Q: The target is a methyltransferase FkbM domain-containing protein from Sphingomonadales: MDYSSSWIMRVRRIGQRLGILRPLQRAYRTLFRIDYEQAFDSALKTAIQPGDTVWDVGANVGHYAPQFAAWVGPGGKVIAFEPSPSSLPDLRAAVDGIDNVVVEEIALSNENGEADFFLSTDGASANEGLSDVGSDTGMVGQMVKVRRGDALADRYPPNVVKIDVEGFEFEAVEGLGDVLRSPSLRTVAIEVHFQTLARRGRADVPKRLTQTLKASGFRLRWTDPSHLMATRN

The starting binder is a nanobody: QLQLQESGPGLVKPSETLSLTCTVSGGSVDDLGTSWGWIRQPPGKGLEWIGHILGNTFRKYEPSLENRVTISVDTSKNQFSLKLSSVTAADTAVYYCARYDHFNGDLHRGQGTLVTVSS

The two are predicted to dock like this:
């Protein structure tokens, strides 16, 4: 029996192309996904001063709030904003016994009220959030408080605001109109979720974020591909 | 439409500085959500990451090279560059400039340019 040389060459060509290109693409994507949080954490430590009020917007399971509390010291305060019922138990455990942390079960956004917050049924927080897109397959809605950050500014005037809200960064910043004008605010730090924004048809958001912050007098720098630091004196 | 073109000397003497420029067309070096970088392939070896830059403010280099590497951006010429100081024969490679799109994870690279380190 004679092989069809065309069929054999097609199978080998496909296998060789896939075998070569995919490992190269994966290796390079891994390099760009190297965790740069150490650079961001160092920038936050430099920006945060003893006695500051720090807003931890999207506090999640409390990765940052205890550390911020240590940096601001007993004369300072941390306000941890986290609406997710799946994250709140871990957040409260992480800050248990820390006197200068206040937990607010609030999603900061561009409006006041209540809204559905969609929870992953498998505990993955990457897809959780206020839904205005059709990506809620396998998710359960739960009513959460929604507030503009401006509504909290008189009670908790911030010096530093850190925002990590999984693709709702612009709405959170829109709700900070008065906060951004406050002379006490020195730093806004934002994790920008590029792939989440693209998946939701929101690829314009990083440009709008940078334009809004610059218009408020901040100088901007990226500490890594995901984290934006906005500072002013 | 996006094109990346490497340019620079193909021959560099040992102990000198390797200097390459990447000219970008069909896109802008200051586009948000993009990183610009350099990779190389030494003869008979795999690809090695050299470093990248984001927003003209963030730079990350391969740790074994970071004492010898500088990547810079010229937004007025829509270019970014590589300088690698104190070269040896081990730095002989095909050098590629590259663009990484953080929105979709796509990597685009130039055609590459051979740089030989020799007396």
């Amino acid at each position: 029996m004679d092989y069809s040389s065309s069929w054999i060459m097609r199978v080998r060509r496909i296998g060789q192309r896939l075998g070569i290109l995919r490992p190269l693409q994966r290796a390079y994507r891994t390099l760009f996904r190297i965790d740069y949080e150490q650079a961001f954490d160092s920038a936050l430590k430099t920006a945060i001063q003893p006695g500051d009020t720090v807003w931890d917007v999207g506090a999640n399971v409390g990765h940052y709030a205890p550390q911020f509390a240590a940096w601001v010291g007993p004369g300072g305060k941390v306000i941890a904003f986290e609406p997710s019922p799946s994250s709140l138990p871990d957040l409260r455990a992480a800050v248990d016994g820390i006197d200068n942390v206040v937990v607010e079960e609030i999603a900061l956004s561009n409006e006041n009220g209540e809204a559905d917050f969609f929870l992953s049924t498998d505990g993955a927080s990457a897809n959780e959030g206020l839904s205005d897109v059709g990506s809620d397959t396998g998710m359960v809605g739960q009513m959460v408080k929604v507030r503009r950050g401006d509504a909290l500014a008189d009670r908790y005037p911030p010096n530093v605001v850190k925002i990590d809200v999984e693709g709702f960064e612009f709405e959170a910043v829109e709700g900070l109109g008065d906060v951004l004008r406050s002379p006490s605010l020195r730093t806004v730090a934002i994790e920008v979720h590029f792939q989440t924004l693209a998946r939701r048809g929101r690829a314009d958001v990083p440009k709008r974020l940078t334009q809004t912050l610059k218009a408020s007098g901040f100088r901007l720098r990226w500490t890594d591909p995901s984290h934006l630091m906005a500072t002013r004196n | 439409q996006l094109q990346l073109q490497e340019s620079g000397p193909g021959l560099v003497k040992p102990s000198e500085t390797l200097s390459l420029t990447c000219t970008v067309s069909g896109g802008s070096v200051d586009d948000l959500g993009t990183s610009w970088g350099w990779i190389r392939q030494p003869p008979g070896k795999g690809l090695e990451w050299i470093g990248h830059i984001l927003g003209n403010t963030f730079r990350k280099y391969e740790p074994s090279l970071e004492n010898r590497v500088t990547i810079s951006v010229d937004t007025s010429k829509n270019q970014f560059s590589l300088k690698l100081s104190s070269v040896t024969a081990a730095d002989t490679a095909v050098y590629y400039c590259a663009r990484y799109d953080h929105f979709n994870g796509d990597l685009h690279r130039g055609q590459g340019t051979l740089v030989t380190v020799s007396s």

Where do they meet?

A: At a largely hydrophobic site. The target's helices supply Y28, F32, F194 and P206, while a strand carries W222 and leads to P225 in a loop. All three binder CDR loops take part, along with some framework residues. Numbering is sequential along each chain, with no antibody scheme. All structures and binding effects here are computed rather than measured.

Q: Does G105K, in CDR3, make the binder stick better?

A: No, it is predicted to make binding worse. The glycine's backbone hydrogen-bonds to target R29, whereas the lysine variant has no reliable modelled placement. A positive charge beside that arginine may be unwelcome.

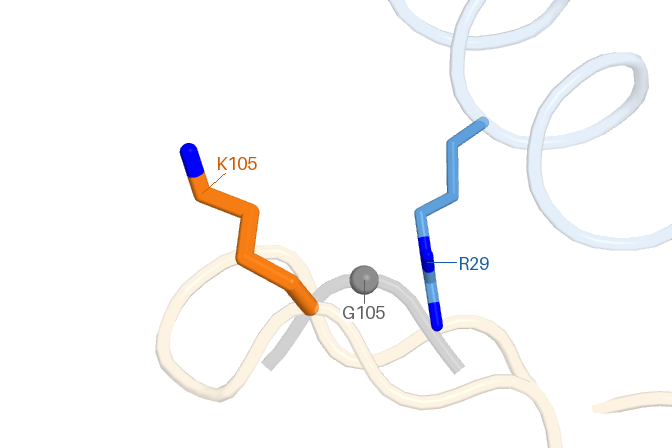
G105K beside target R29, with the old residue in gray, the new in orange and the target's residues in blue. Here and below, any dashes link polar atoms that lie close in one sampled model; the discussion ignores those that don't recur across predictions.

Q: Can the uncharged G105V be regarded as beneficial?

A: No, it is predicted to be detrimental. The model cannot dock this variant with confidence either, leaving the bond to target R29 in doubt. Charge cannot explain both results, so the loop may need glycine's small size or backbone freedom.

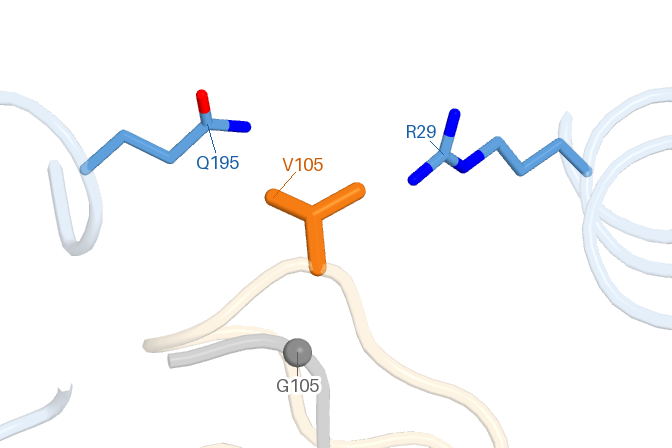
G105V with target R29 and Q195.

Q: Which direction does binding move with H102F, also in CDR3?

A: Downward, in the prediction. Histidine rests against target F32, F194 and P225. Phenylalanine might seem suited to such nonpolar company, yet no dependable complex emerges. The contacts do not explain why.

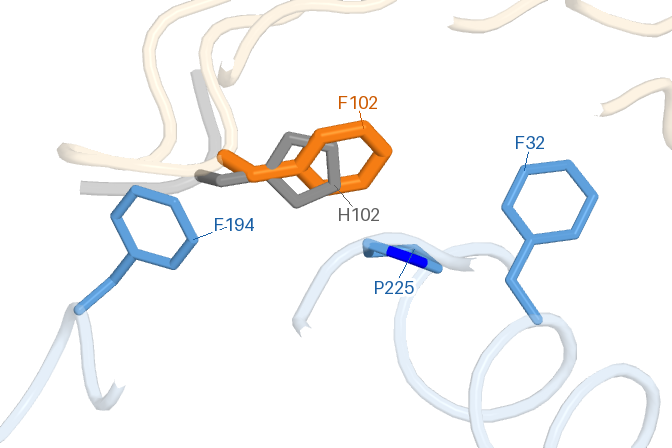
H102F among target F32, F194 and P225.

Q: Does T57K, in CDR2, improve the binder's grip?

A: No, predicted binding worsens. Threonine lies against target R221 and hydrogen-bonds to the backbone of target W222. With lysine, the binder's position becomes uncertain. A long, positive side chain probably fits poorly beside the arginine and may disrupt that close bond to the strand.

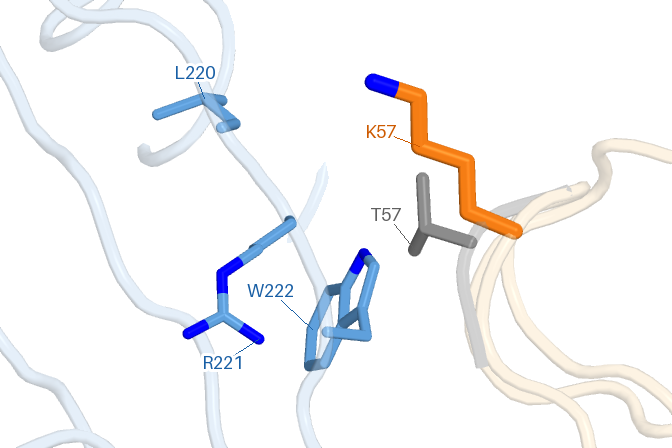
T57K laid onto the starting design's pose, near target L220, R221 and W222.

Q: Is F103M, in CDR3, beneficial for engaging the target?

A: No, the model finds it detrimental. Phenylalanine covers a hydrophobic patch made of target F194, A198, A203 and P206, and the methionine variant lacks a convincing fit. Methionine is also nonpolar, which suggests that a broad, rigid ring serves this patch better than a flexible chain.

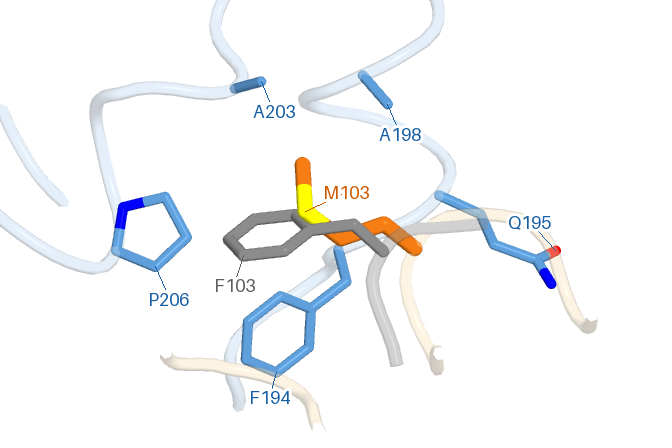
F103M with target F194, A198, A203 and P206.

Q: Which way does binding go with F58R, in CDR2?

A: It is expected to fall. Phenylalanine touches target Y36 and lies along target W222, T223, D224 and P225. Arginine could in principle pair with the aspartate, but no trustworthy arrangement supports that. Losing the ring's packing probably outweighs any attraction.

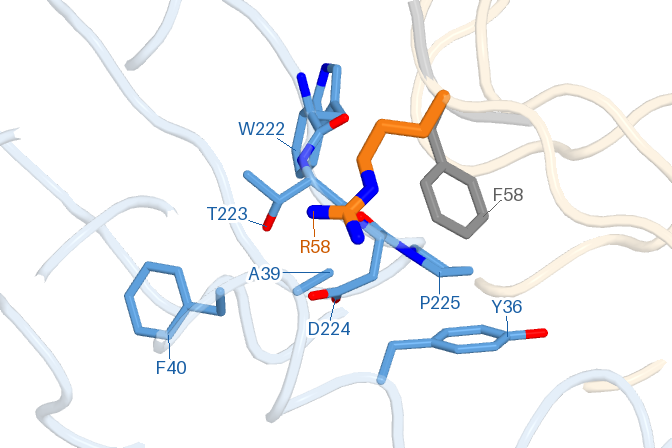
F58R overlaid on the starting design's pose, with target Y36 and W222 through P225.

Q: Does S35L, in CDR1, help the binder hold on?

A: No, it weakens predicted binding. Serine sits against target F32, and with leucine the model is unsure where the binder belongs. Leucine often suits an aromatic neighbour, but there may be too little room here.

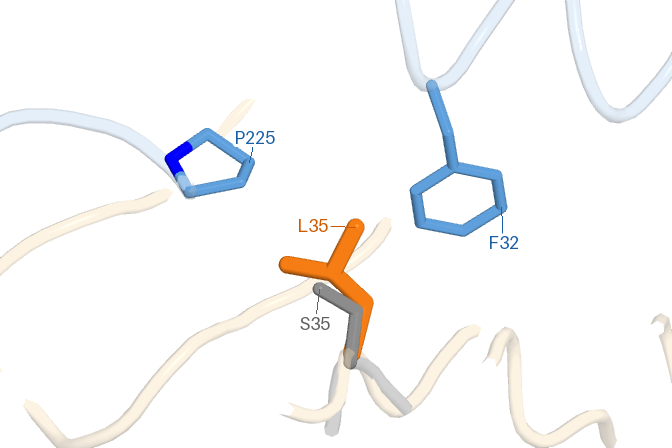
S35L superimposed on the starting design's pose, near target F32 and P225.

Q: Can F58P be counted as beneficial?

A: No, it is computed to be detrimental. No credible interface replaces the one where phenylalanine meets target Y36 and the stretch from W222 to P225. Proline offers less surface and constrains the backbone, and either could hurt.

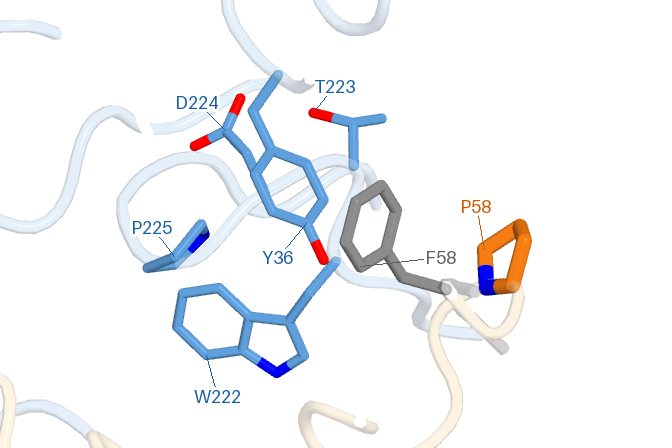
F58P beside target Y36, W222, T223, D224 and P225.

Q: Where does F58H take binding?

A: Downward, according to the model. Histidine keeps an aromatic ring, yet its contacts along the target strand cannot be established. Together with arginine and proline, this suggests that the position favors a large, nonpolar ring. The starting sequence remains the working design.

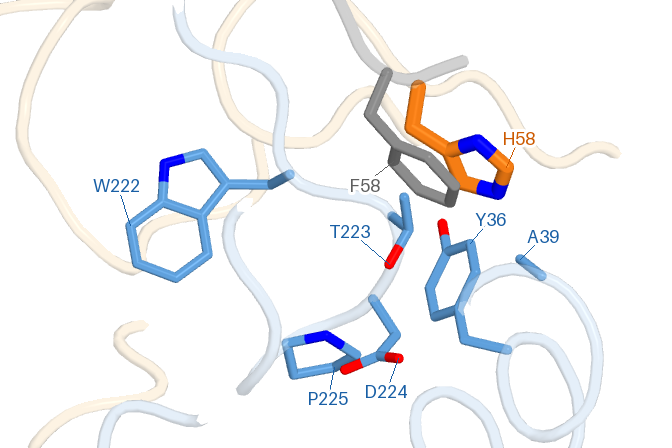
F58H with target Y36, A39 and W222 through P225.

Q: Does S35F make the binder stick better?

A: No, binding is predicted to worsen. Serine's contact with target F32 might conceivably become ring stacking, but the variant has no well-defined binding geometry. As with leucine, crowding is a plausible cause.

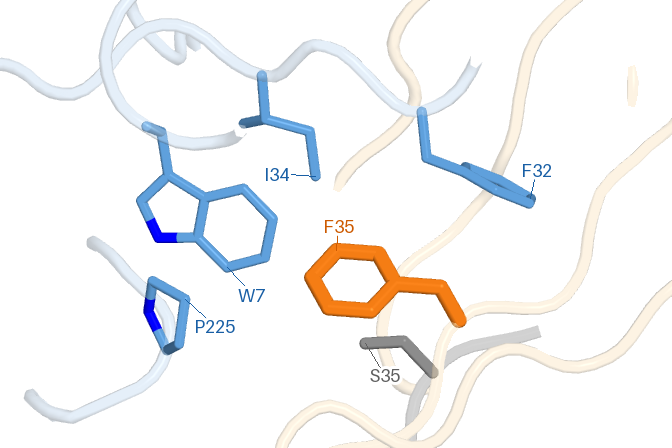
S35F among target W7, F32, I34 and P225.

Q: Is L54F, in CDR2, a beneficial replacement?

A: Yes, and the predicted benefit is large. Leucine touches target W222 and P225; phenylalanine keeps both and also reaches target F194. The ring appears to bridge the strand and the neighbouring helix with continuous hydrophobic packing.

The binder also shifts. Its L32 trades target K207 for W222, its Y100 leaves target Y28, and its H102 leaves target F32, so the gain may reflect the new seating as well. This variant becomes the working design.

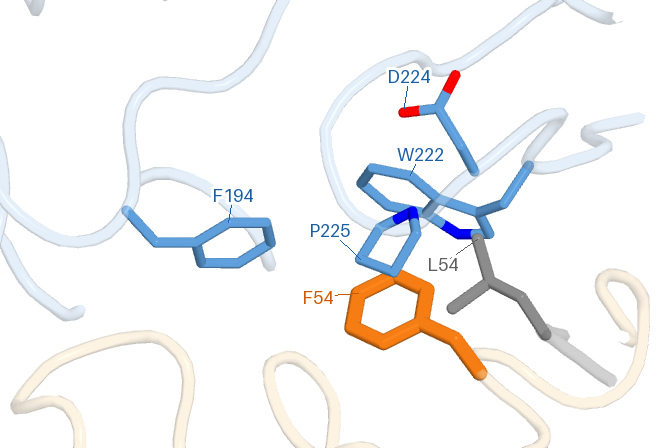
L54F with target F194, W222, D224 and P225.

Q: On that background, which direction does binding move with L32I, in CDR1?

A: Upward, in the prediction. Leucine contacts target P206 and W222, while isoleucine retains only P206, so the contacts do not account for the gain. Isoleucine branches closer to the backbone and might steady the loop, though that is conjecture. The working design now carries L32I and L54F.

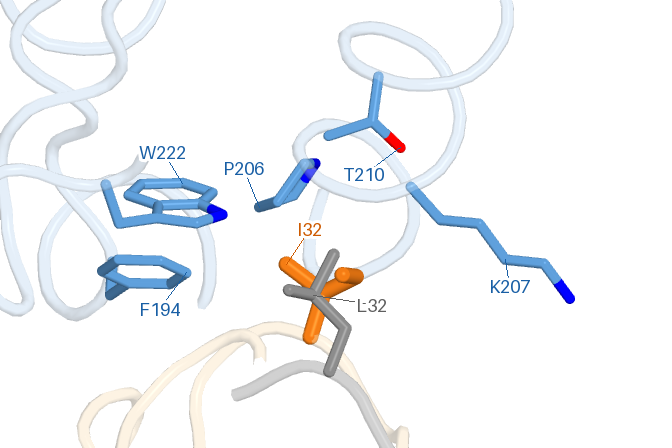
L32I near target P206, K207 and W222.

Q: Does adding S35D tighten binding?

A: No, predicted binding stays roughly where it was. In the working design, serine only grazes target F32 and P225. Aspartate instead rests against target W7 and hydrogen-bonds to it. The binder moves, bringing its K60 against target F32 and taking its W49 off target L31. These gains and losses may cancel, and serine stays.

Aspartate may be easier to accommodate than leucine or phenylalanine, but those variants lack L54F and L32I, so the comparison is loose.

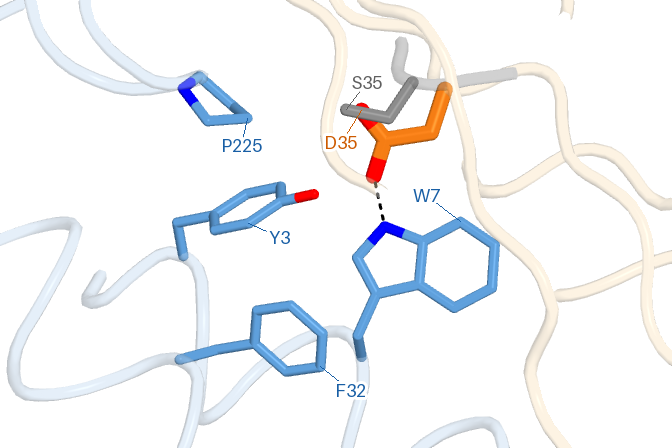
S35D with target Y3, W7, F32 and P225.

Q: Can F54D be regarded as beneficial for engagement?

A: No, it is predicted to be severely detrimental. The ring spanning target F194, W222 and P225 is gone, and the binder can no longer be placed reliably. A short, charged side chain is costly to bury and may also be repelled by target D224. The order at this position, phenylalanine over leucine and far over aspartate, fits a need for broad hydrophobic contact.

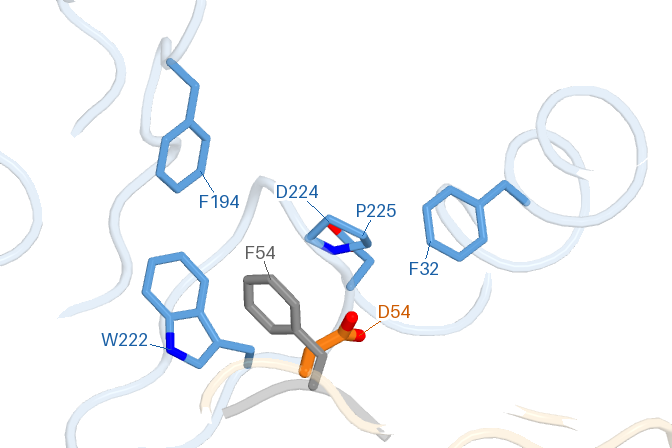
F54D among target F32, F194, W222, D224 and P225.

Q: Which design comes out best overall?

A: The one combining L32I and L54F, which has a confidently modelled interface and is predicted to bind far better than the start: QLQLQESGPGLVKPSETLSLTCTVSGGSVDDIGTSWGWIRQPPGKGLEWIGHIFGNTFRKYEPSLENRVTISVDTSKNQFSLKLSSVTAADTAVYYCARYDHFNGDLHRGQGTLVTVSS

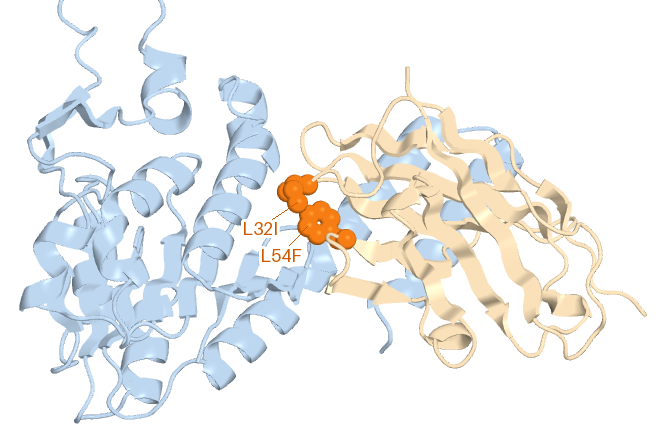
The whole final complex, with the target in pale blue, the binder in pale orange and binder side chains I32 and F54 as orange spheres.

Q: What does this target want from a binder?

A: The predictions favor nonpolar aromatic rings around target F194, W222 and P225. Binder F54 bridges those residues, F58 follows the target strand, and F103 covers the patch around target A198 and P206. They also favor isoleucine at binder position 32, and keeping binder H102, the hydrogen-bonding T57 and the flexible G105. At binder position 35, serine and aspartate do about equally well.

Binder L47, W49, H52, Y100 and L107 complete the interface along the target helix from L24 to F32, though no variant tests them.

The predictions argue against bulky hydrophobic side chains at binder position 35, added bulk at 105, lysine at 57, phenylalanine at 102, and giving up phenylalanine at 54, 58 or 103.